# Mutations at a nanobody interface with phosphosulfolactate synthase

A surface that mixes charged and nonpolar side chains asks a binder to cover hydrophobic atoms without stripping water from charges it cannot pair. The site examined here on the target, phosphosulfolactate synthase, posed this problem across helices and loops bearing carboxylates, arginines and methionines. All structures and binding effects described below came from structure-based prediction, and none was measured.

Target sequence: MTGSFLDLPQRGGKPRERGLTHVLDRGLSLAQVDGLIEVAGDAVDIVKLGWGTAVVTQNLEAKLARYRDHGIPVVLGGTLTELAIAQERVEGLVAWLRELGIAHVEISDGTIRLPHERKLALIERLAADFTVLSEVGSKDAERIMAPYVWVEQIERELAAGAWKVIAEARESGTAGIYRADGEVRMGLIDEIAHAIPPQRLLFEAPQREQQVWFLRRFGIDVNLGNIAPDDVLSLETLRRGLRSDTADTAMPDAARDAAREERERR

Starting nanobody (VHH) sequence: QVQLQESGGGLVQPGGSLRLSCAASGDISSILAVGWYRQSPGKQRELVATISRYGSTEHVYSVKGRFTISRENAKNAWYLQMNSLKPEDTGVYYCHAELDVEEDSWGQGTQVTVSS

This is the structural model for those sequences.
Amino acid sequence: MTGSFLDLPQRGGKPRERGLTHVLDRGLSLAQVDGLIEVAGDAVDIVKLGWGTAVVTQNLEAKLARYRDHGIPVVLGGTLTELAIAQERVEGLVAWLRELGIAHVEISDGTIRLPHERKLALIERLAADFTVLSEVGSKDAERIMAPYVWVEQIERELAAGAWKVIAEARESGTAGIYRADGEVRMGLIDEIAHAIPPQRLLFEAPQREQQVWFLRRFGIDVNLGNIAPDDVLSLETLRRGLRSDTADTAMPDAARDAAREERERR
Amino acid sequence: QVQLQESGGGLVQPGGSLRLSCAASGDISSILAVGWYRQSPGKQRELVATISRYGSTEHVYSVKGRFTISRENAKNAWYLQMNSLKPEDTGVYYCHAELDVEEDSWGQGTQVTVSS
């Protein structure tokens, strides 16, 4: 353990149920996967292979073995599940996930038109065999879902067997829980968190400012998703108070009071 | 439909105080949160503080401890109390309302100038 001379906010050991760092692998090579694991593997709780990239990844089984050998669960992107639904090939997807040794599945409906009752039945089916992450929210920055719809969908998807529900933001962090410029829709988040324990949610937060906002609002155990591989260590410094945005969480009480008084004088 | 009307801007010396007010009319129940934004000369508009309808507040780091956002329910009004003002706080301050199913609403802005 490097840095043992500091008293830092504690992180639970893996496997984690809260404080998840969910990484978006958009097509990393084995060398890049090895590099990520070497420097940041203890901070990675789950990796998503983006969209349908698993289907076109030449060395898929070798990549999965690398993550598995270091205790990092892999989930395939929800777009792949949506395609399987549209083609009536869900049981084919299930068989393929089993063959690959994948224990997690993501189900979303941002690409296809899927009646919510049908989605719930699919969540229940998938939860019999897998740890399910479902996803709620619109990928269209101009389509607005009322907060009560977000809450109702999330509640019903959890009741159907979802382990965590992803609050949609697109890869860029510019839709769903964010405005088109990436700013957090604070009012929406508060409506959701008022009704749903944040530990049951995974907030997609691809931008640093979004990560800071969630960490300051909900603490170091907030679940954050779509984290770029290059940003994993940066996020870990935010969680541990090793960066100015959150450094007060790692300060002794006296230093916190002095820093607060200095900011107030400015 | 929600309409926002700001007031309270002006010229103030460094170290001084101002209180901005934002009065809302129309469909108040659609407001999920109210925020204050500012635009300094030559810069992009930036968030200053927000308050949700459940009372949760956020203040950006540069104003934390000096500015306080609050709500007066009886008047459907929101306030930004600005203390210990600095020249870098100069700009146009906008009231913003996050709405449940409509596009957000913006006020027209009020000028704050901190100058000796």

Residues were numbered sequentially along each chain, without an antibody numbering scheme. Each variant was made from, and compared with, the best design at that point, termed the template.

## CDR2 and CDR3 at the target's helices and loops

The binder mutation S52T, in CDR2, improved predicted binding. Serine had rested against target D190 and hydrogen-bonded to it. Threonine kept both interactions and also reached target M186, suggesting that its extra methyl group added nonpolar contact at no cost to the hydroxyl. This variant became the template.

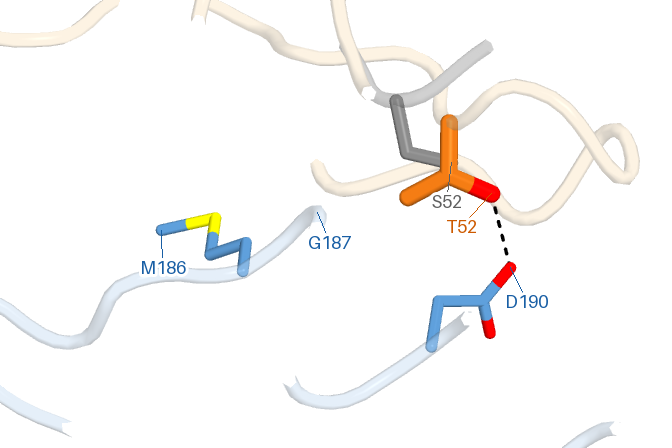
S52T is shown with the old side chain in gray, the new one in orange, and target M186, G187 and D190 in blue. In every panel, a dashed line is a polar contact in that particular model; some don't hold up in repeat predictions, and the text doesn't count them.

Combining R53T in CDR2 with V101I and D104H in CDR3 greatly reduced predicted binding. In the template, binder R53 and D104 formed salt bridges with target E191 and R179, respectively, while V101 lay against target A146. The variant could not be placed reliably on the target. Loss of the charge pairs was a plausible cause, although no single mutation could be blamed.

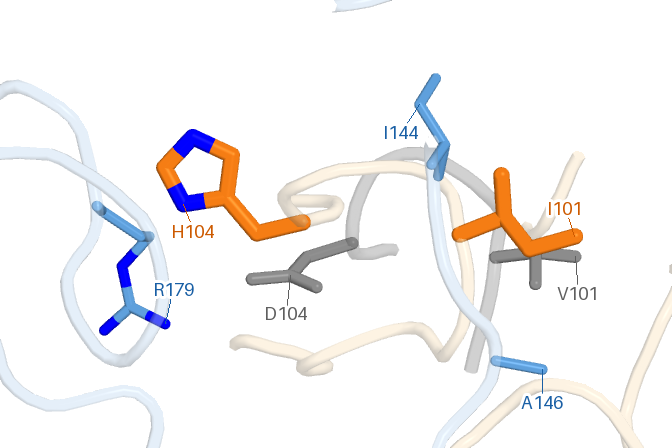
V101I and D104H are shown with target I144, A146 and R179.

Y54D, in CDR2, also caused a large reduction in predicted binding. Tyrosine had covered E191 and H194 on a target helix and hydrogen-bonded to E191. Aspartate gave up these contacts and sat near target D190, which lost its hydrogen bond to binder S56. Repulsion between carboxylates probably compounded the loss of the ring.

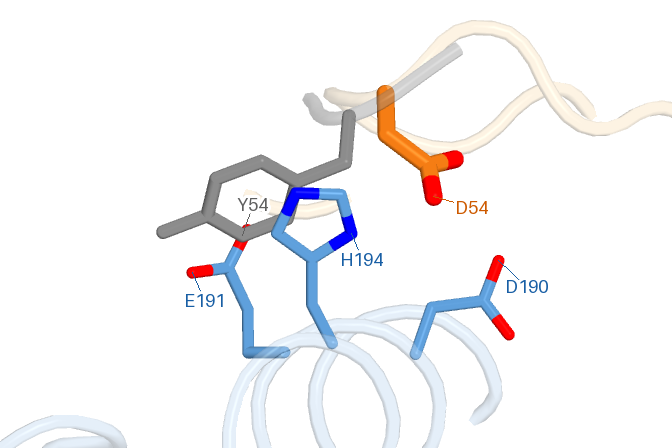
Y54D is shown beside target D190, E191 and H194.

Predicted binding was reduced by T52I. Isoleucine still contacted target M186 and D190, but it lacked a hydroxyl, and the hydrogen bonds to D190 from binder positions 52 and 56 disappeared. Threonine appeared to suit this boundary between polar and nonpolar surface because it could serve both sides.

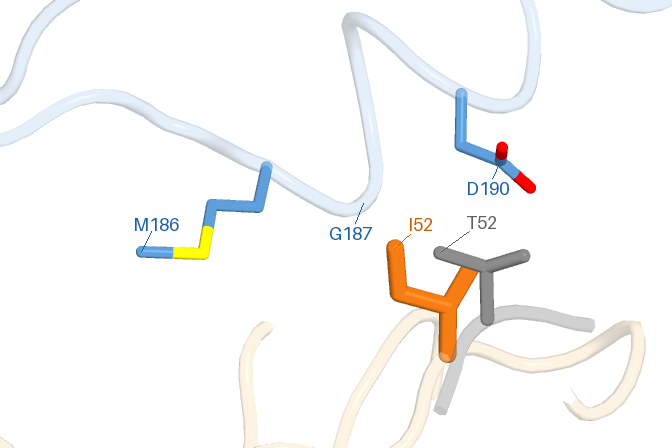
T52I is shown with target M186, G187 and D190.

The CDR3 mutation D100F reduced predicted binding. Aspartate had contacted target P147, and phenylalanine extended to A146 as well, but binder V101 lost its own contact with A146. The ring may therefore have displaced a neighbor more than it enlarged the interface.

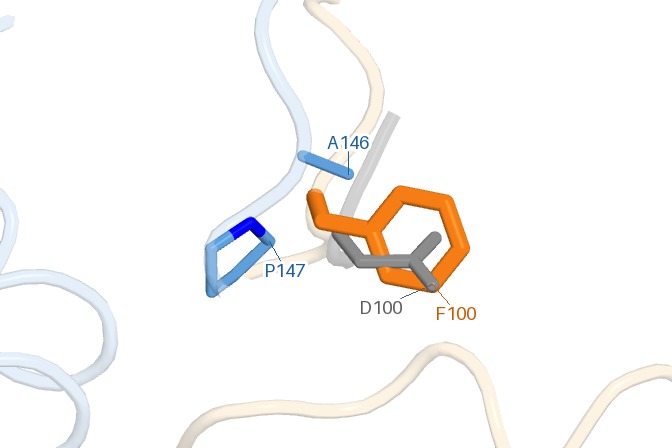
D100F is shown next to target A146 and P147.

With Y54T, predicted binding was reduced. Threonine hydrogen-bonded to target D190 in place of the tyrosine contacts with E191 and H194. Binder L32 also lost contact with E191, while framework Y37 gained a hydrogen bond to target R179. The new bonds apparently did not compensate for poorer coverage of the helix.

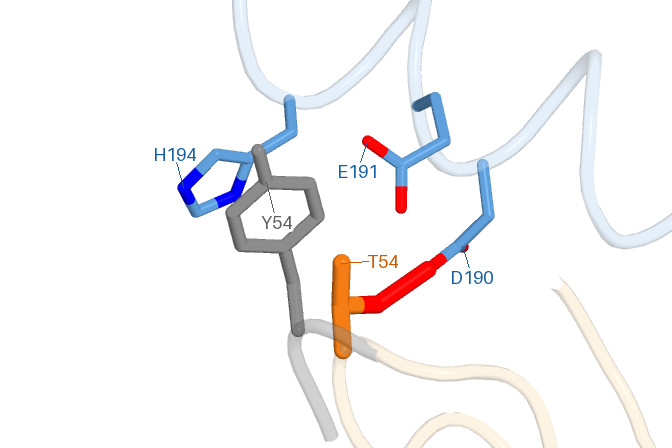
Y54T is shown with target D190, E191 and H194.

T50V, in CDR2, left predicted binding essentially unchanged. The similarly shaped threonine and valine both lay against target M186, implying that the hydroxyl mattered little here. The template retained T50.

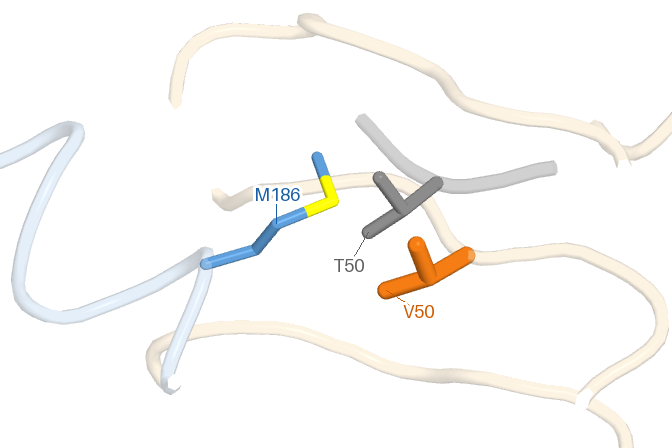
T50V is shown beside target M186.

A variant carrying Y54G, S56E and D104Q showed sharply reduced predicted binding and yielded no dependable model of the complex. It removed the tyrosine that met target E191 and H194, the serine that hydrogen-bonded to target D190 and R217, and the charge paired with target R179. Glutamate near D190 may have added repulsion, but these effects could not be separated.

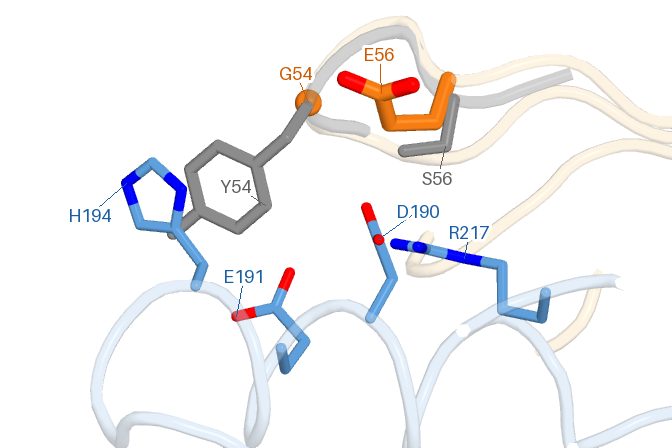
S56E and Y54G are shown with target D190, E191, H194 and R217, with the variant laid onto the template's pose.

## CDR1 and CDR2 along the helix from M186 to H194

A33V, in CDR1, greatly reduced predicted binding. Alanine had only grazed target G187, and with valine the binding geometry became uncertain. A branched side chain may have been hard to accommodate so near the helix backbone, although the contacts alone did not explain the size of the effect.

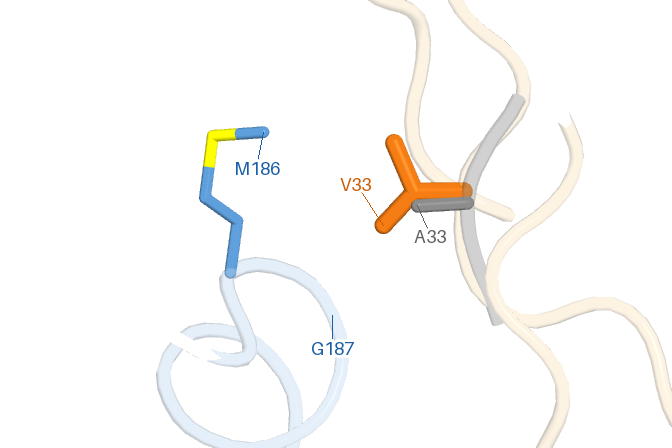
A33V is shown with target M186 and G187.

When A33V was combined with Y54I and E58M, predicted binding was reduced, though less severely. Here V33 contacted target M186, so valine could fit in some settings. I54 lay against target D190, E191 and H194 without tyrosine's hydrogen bond, and M58 found no stable partner where glutamate had brushed target W213. Binder V60 and Y61 gained contacts with target E264, whereas binder Y37 and S56 lost hydrogen bonds to target E183 and D190, and binder E98 lost its packing against target G187. These scattered changes suggested a shifted binder, without identifying the mutation responsible.

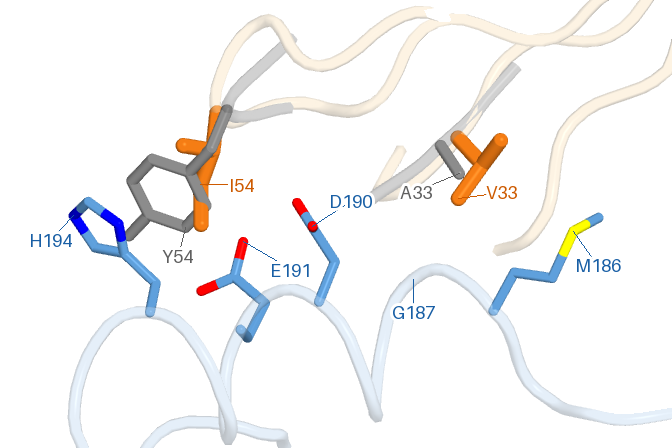
Y54I and A33V are shown with target M186, G187, D190, E191 and H194.

Y54R improved predicted binding and was carried forward with S52T. Like tyrosine, arginine spanned target E191 and H194, but it formed a salt bridge with the former and a hydrogen bond with the latter. Length combined with positive charge probably suited this acidic stretch. Binder Y37 gained a hydrogen bond to target R179 and binder L32 lost contact with E191, but both changes had also accompanied Y54T and were unlikely to explain the gain.

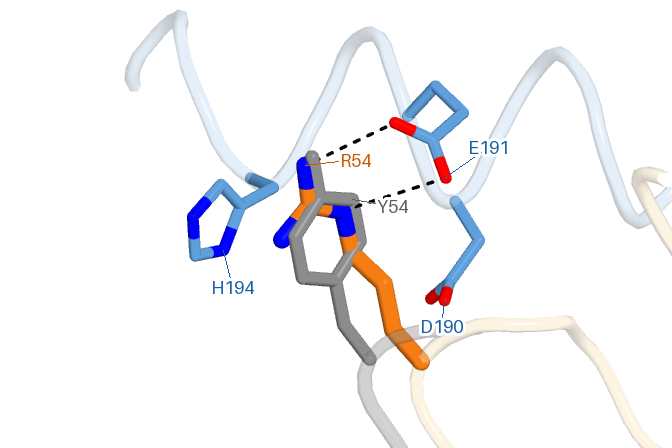
Y54R is shown alongside target D190, E191 and H194.

## The CDR3 loop contacts and the surface around M186

Predicted binding was greatly reduced by D104F. The mutation removed the carboxylate paired with R179 in a target loop, and no reliable binding geometry emerged. Tested alone, it supported a role for that salt bridge, although the bulk of phenylalanine could also have contributed.

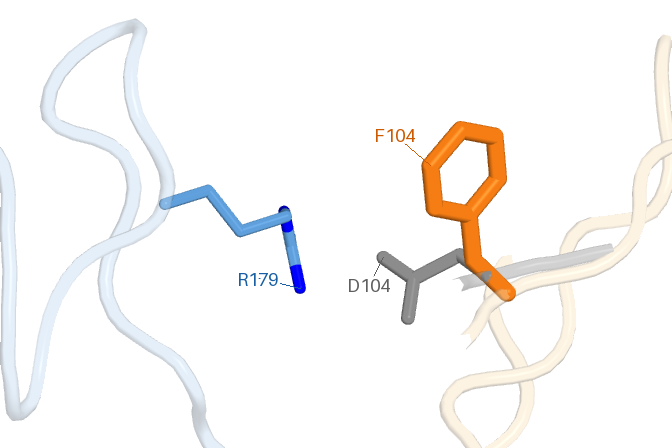
D104F is shown with target R179, with the variant superimposed on the template's pose.

The CDR2 mutation S56L improved predicted binding and entered the template. Leucine exchanged serine's hydrogen bond to target D190 for packing against M186, D190 and R217. Even charged residues offer nonpolar carbon atoms, and covering these together with the methionine apparently outweighed the lost bond.

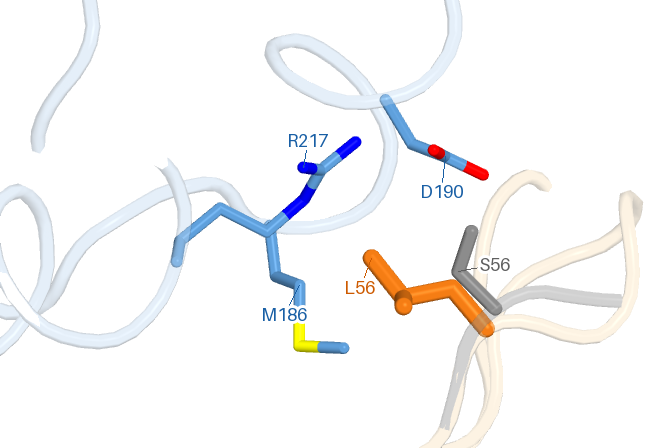
S56L is shown with target M186, D190 and R217.

Together, T50P, D100S and V101G improved predicted binding, and all were retained. P50 preserved the contact with target M186. S100, like the aspartate before it, only skimmed the target near A146 and P147, while G101 replaced valine's packing on A146 with light contact along I144 to A146. Elsewhere, binder E103 reached target I144, and binder E98 regained a salt bridge with target R179 as Y37 lost its hydrogen bond there. Smaller residues may have let CDR3 settle differently, but no mutation's contribution was isolated.

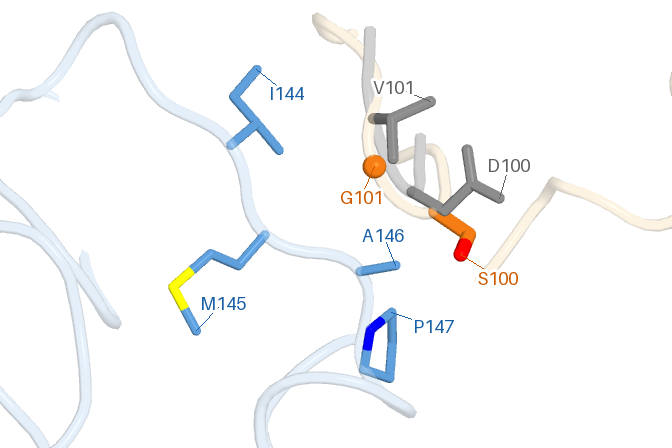
D100S and V101G are shown with target I144, M145, A146 and P147.

After T57M, in CDR2, predicted binding was about the same, and the template was kept. Threonine had made marginal contact with target M186, and methionine made no persistent contact, although binder E58 came to rest against M186. Position 57 appeared peripheral.

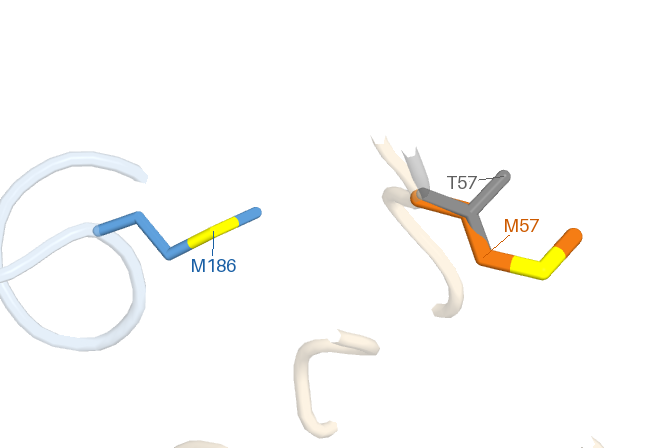
T57M is shown near target M186.

## The interface as a whole

The best design carried T50P, S52T, Y54R, S56L, D100S and V101G. Its predicted binding was greatly improved over the starting nanobody, and its interface was modelled with confidence.

Final sequence: QVQLQESGGGLVQPGGSLRLSCAASGDISSILAVGWYRQSPGKQRELVAPITRRGLTEHVYSVKGRFTISRENAKNAWYLQMNSLKPEDTGVYYCHAELSGEEDSWGQGTQVTVSS

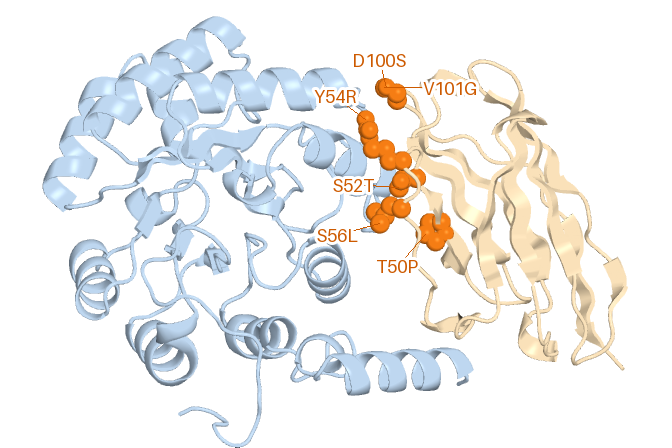
The final complex is shown with the target in pale blue, the binder in pale orange, and side chains that differ from the start as orange spheres.

The predictions favored a CDR2 matched to the target helix: threonine at 52 to touch M186 while hydrogen-bonding to D190, a long cationic residue at 54 for E191 and H194, and leucine at 56 to cover M186, D190 and R217. In CDR3, they favored keeping acidic D104, which finally paired with target R179 and R185. Small residues at 100 and 101 were supported only jointly with P50. Binder E98 engaged target R179 and the backbone of M186 to L188, binder L32 met target P147 and G187, and binder Y37 hydrogen-bonded to target E183, although these positions were never varied. The predictions disfavored short or acidic residues at binder position 54, loss of the hydroxyl at 52, added bulk at 33 or 100, and removal of the charge at 104.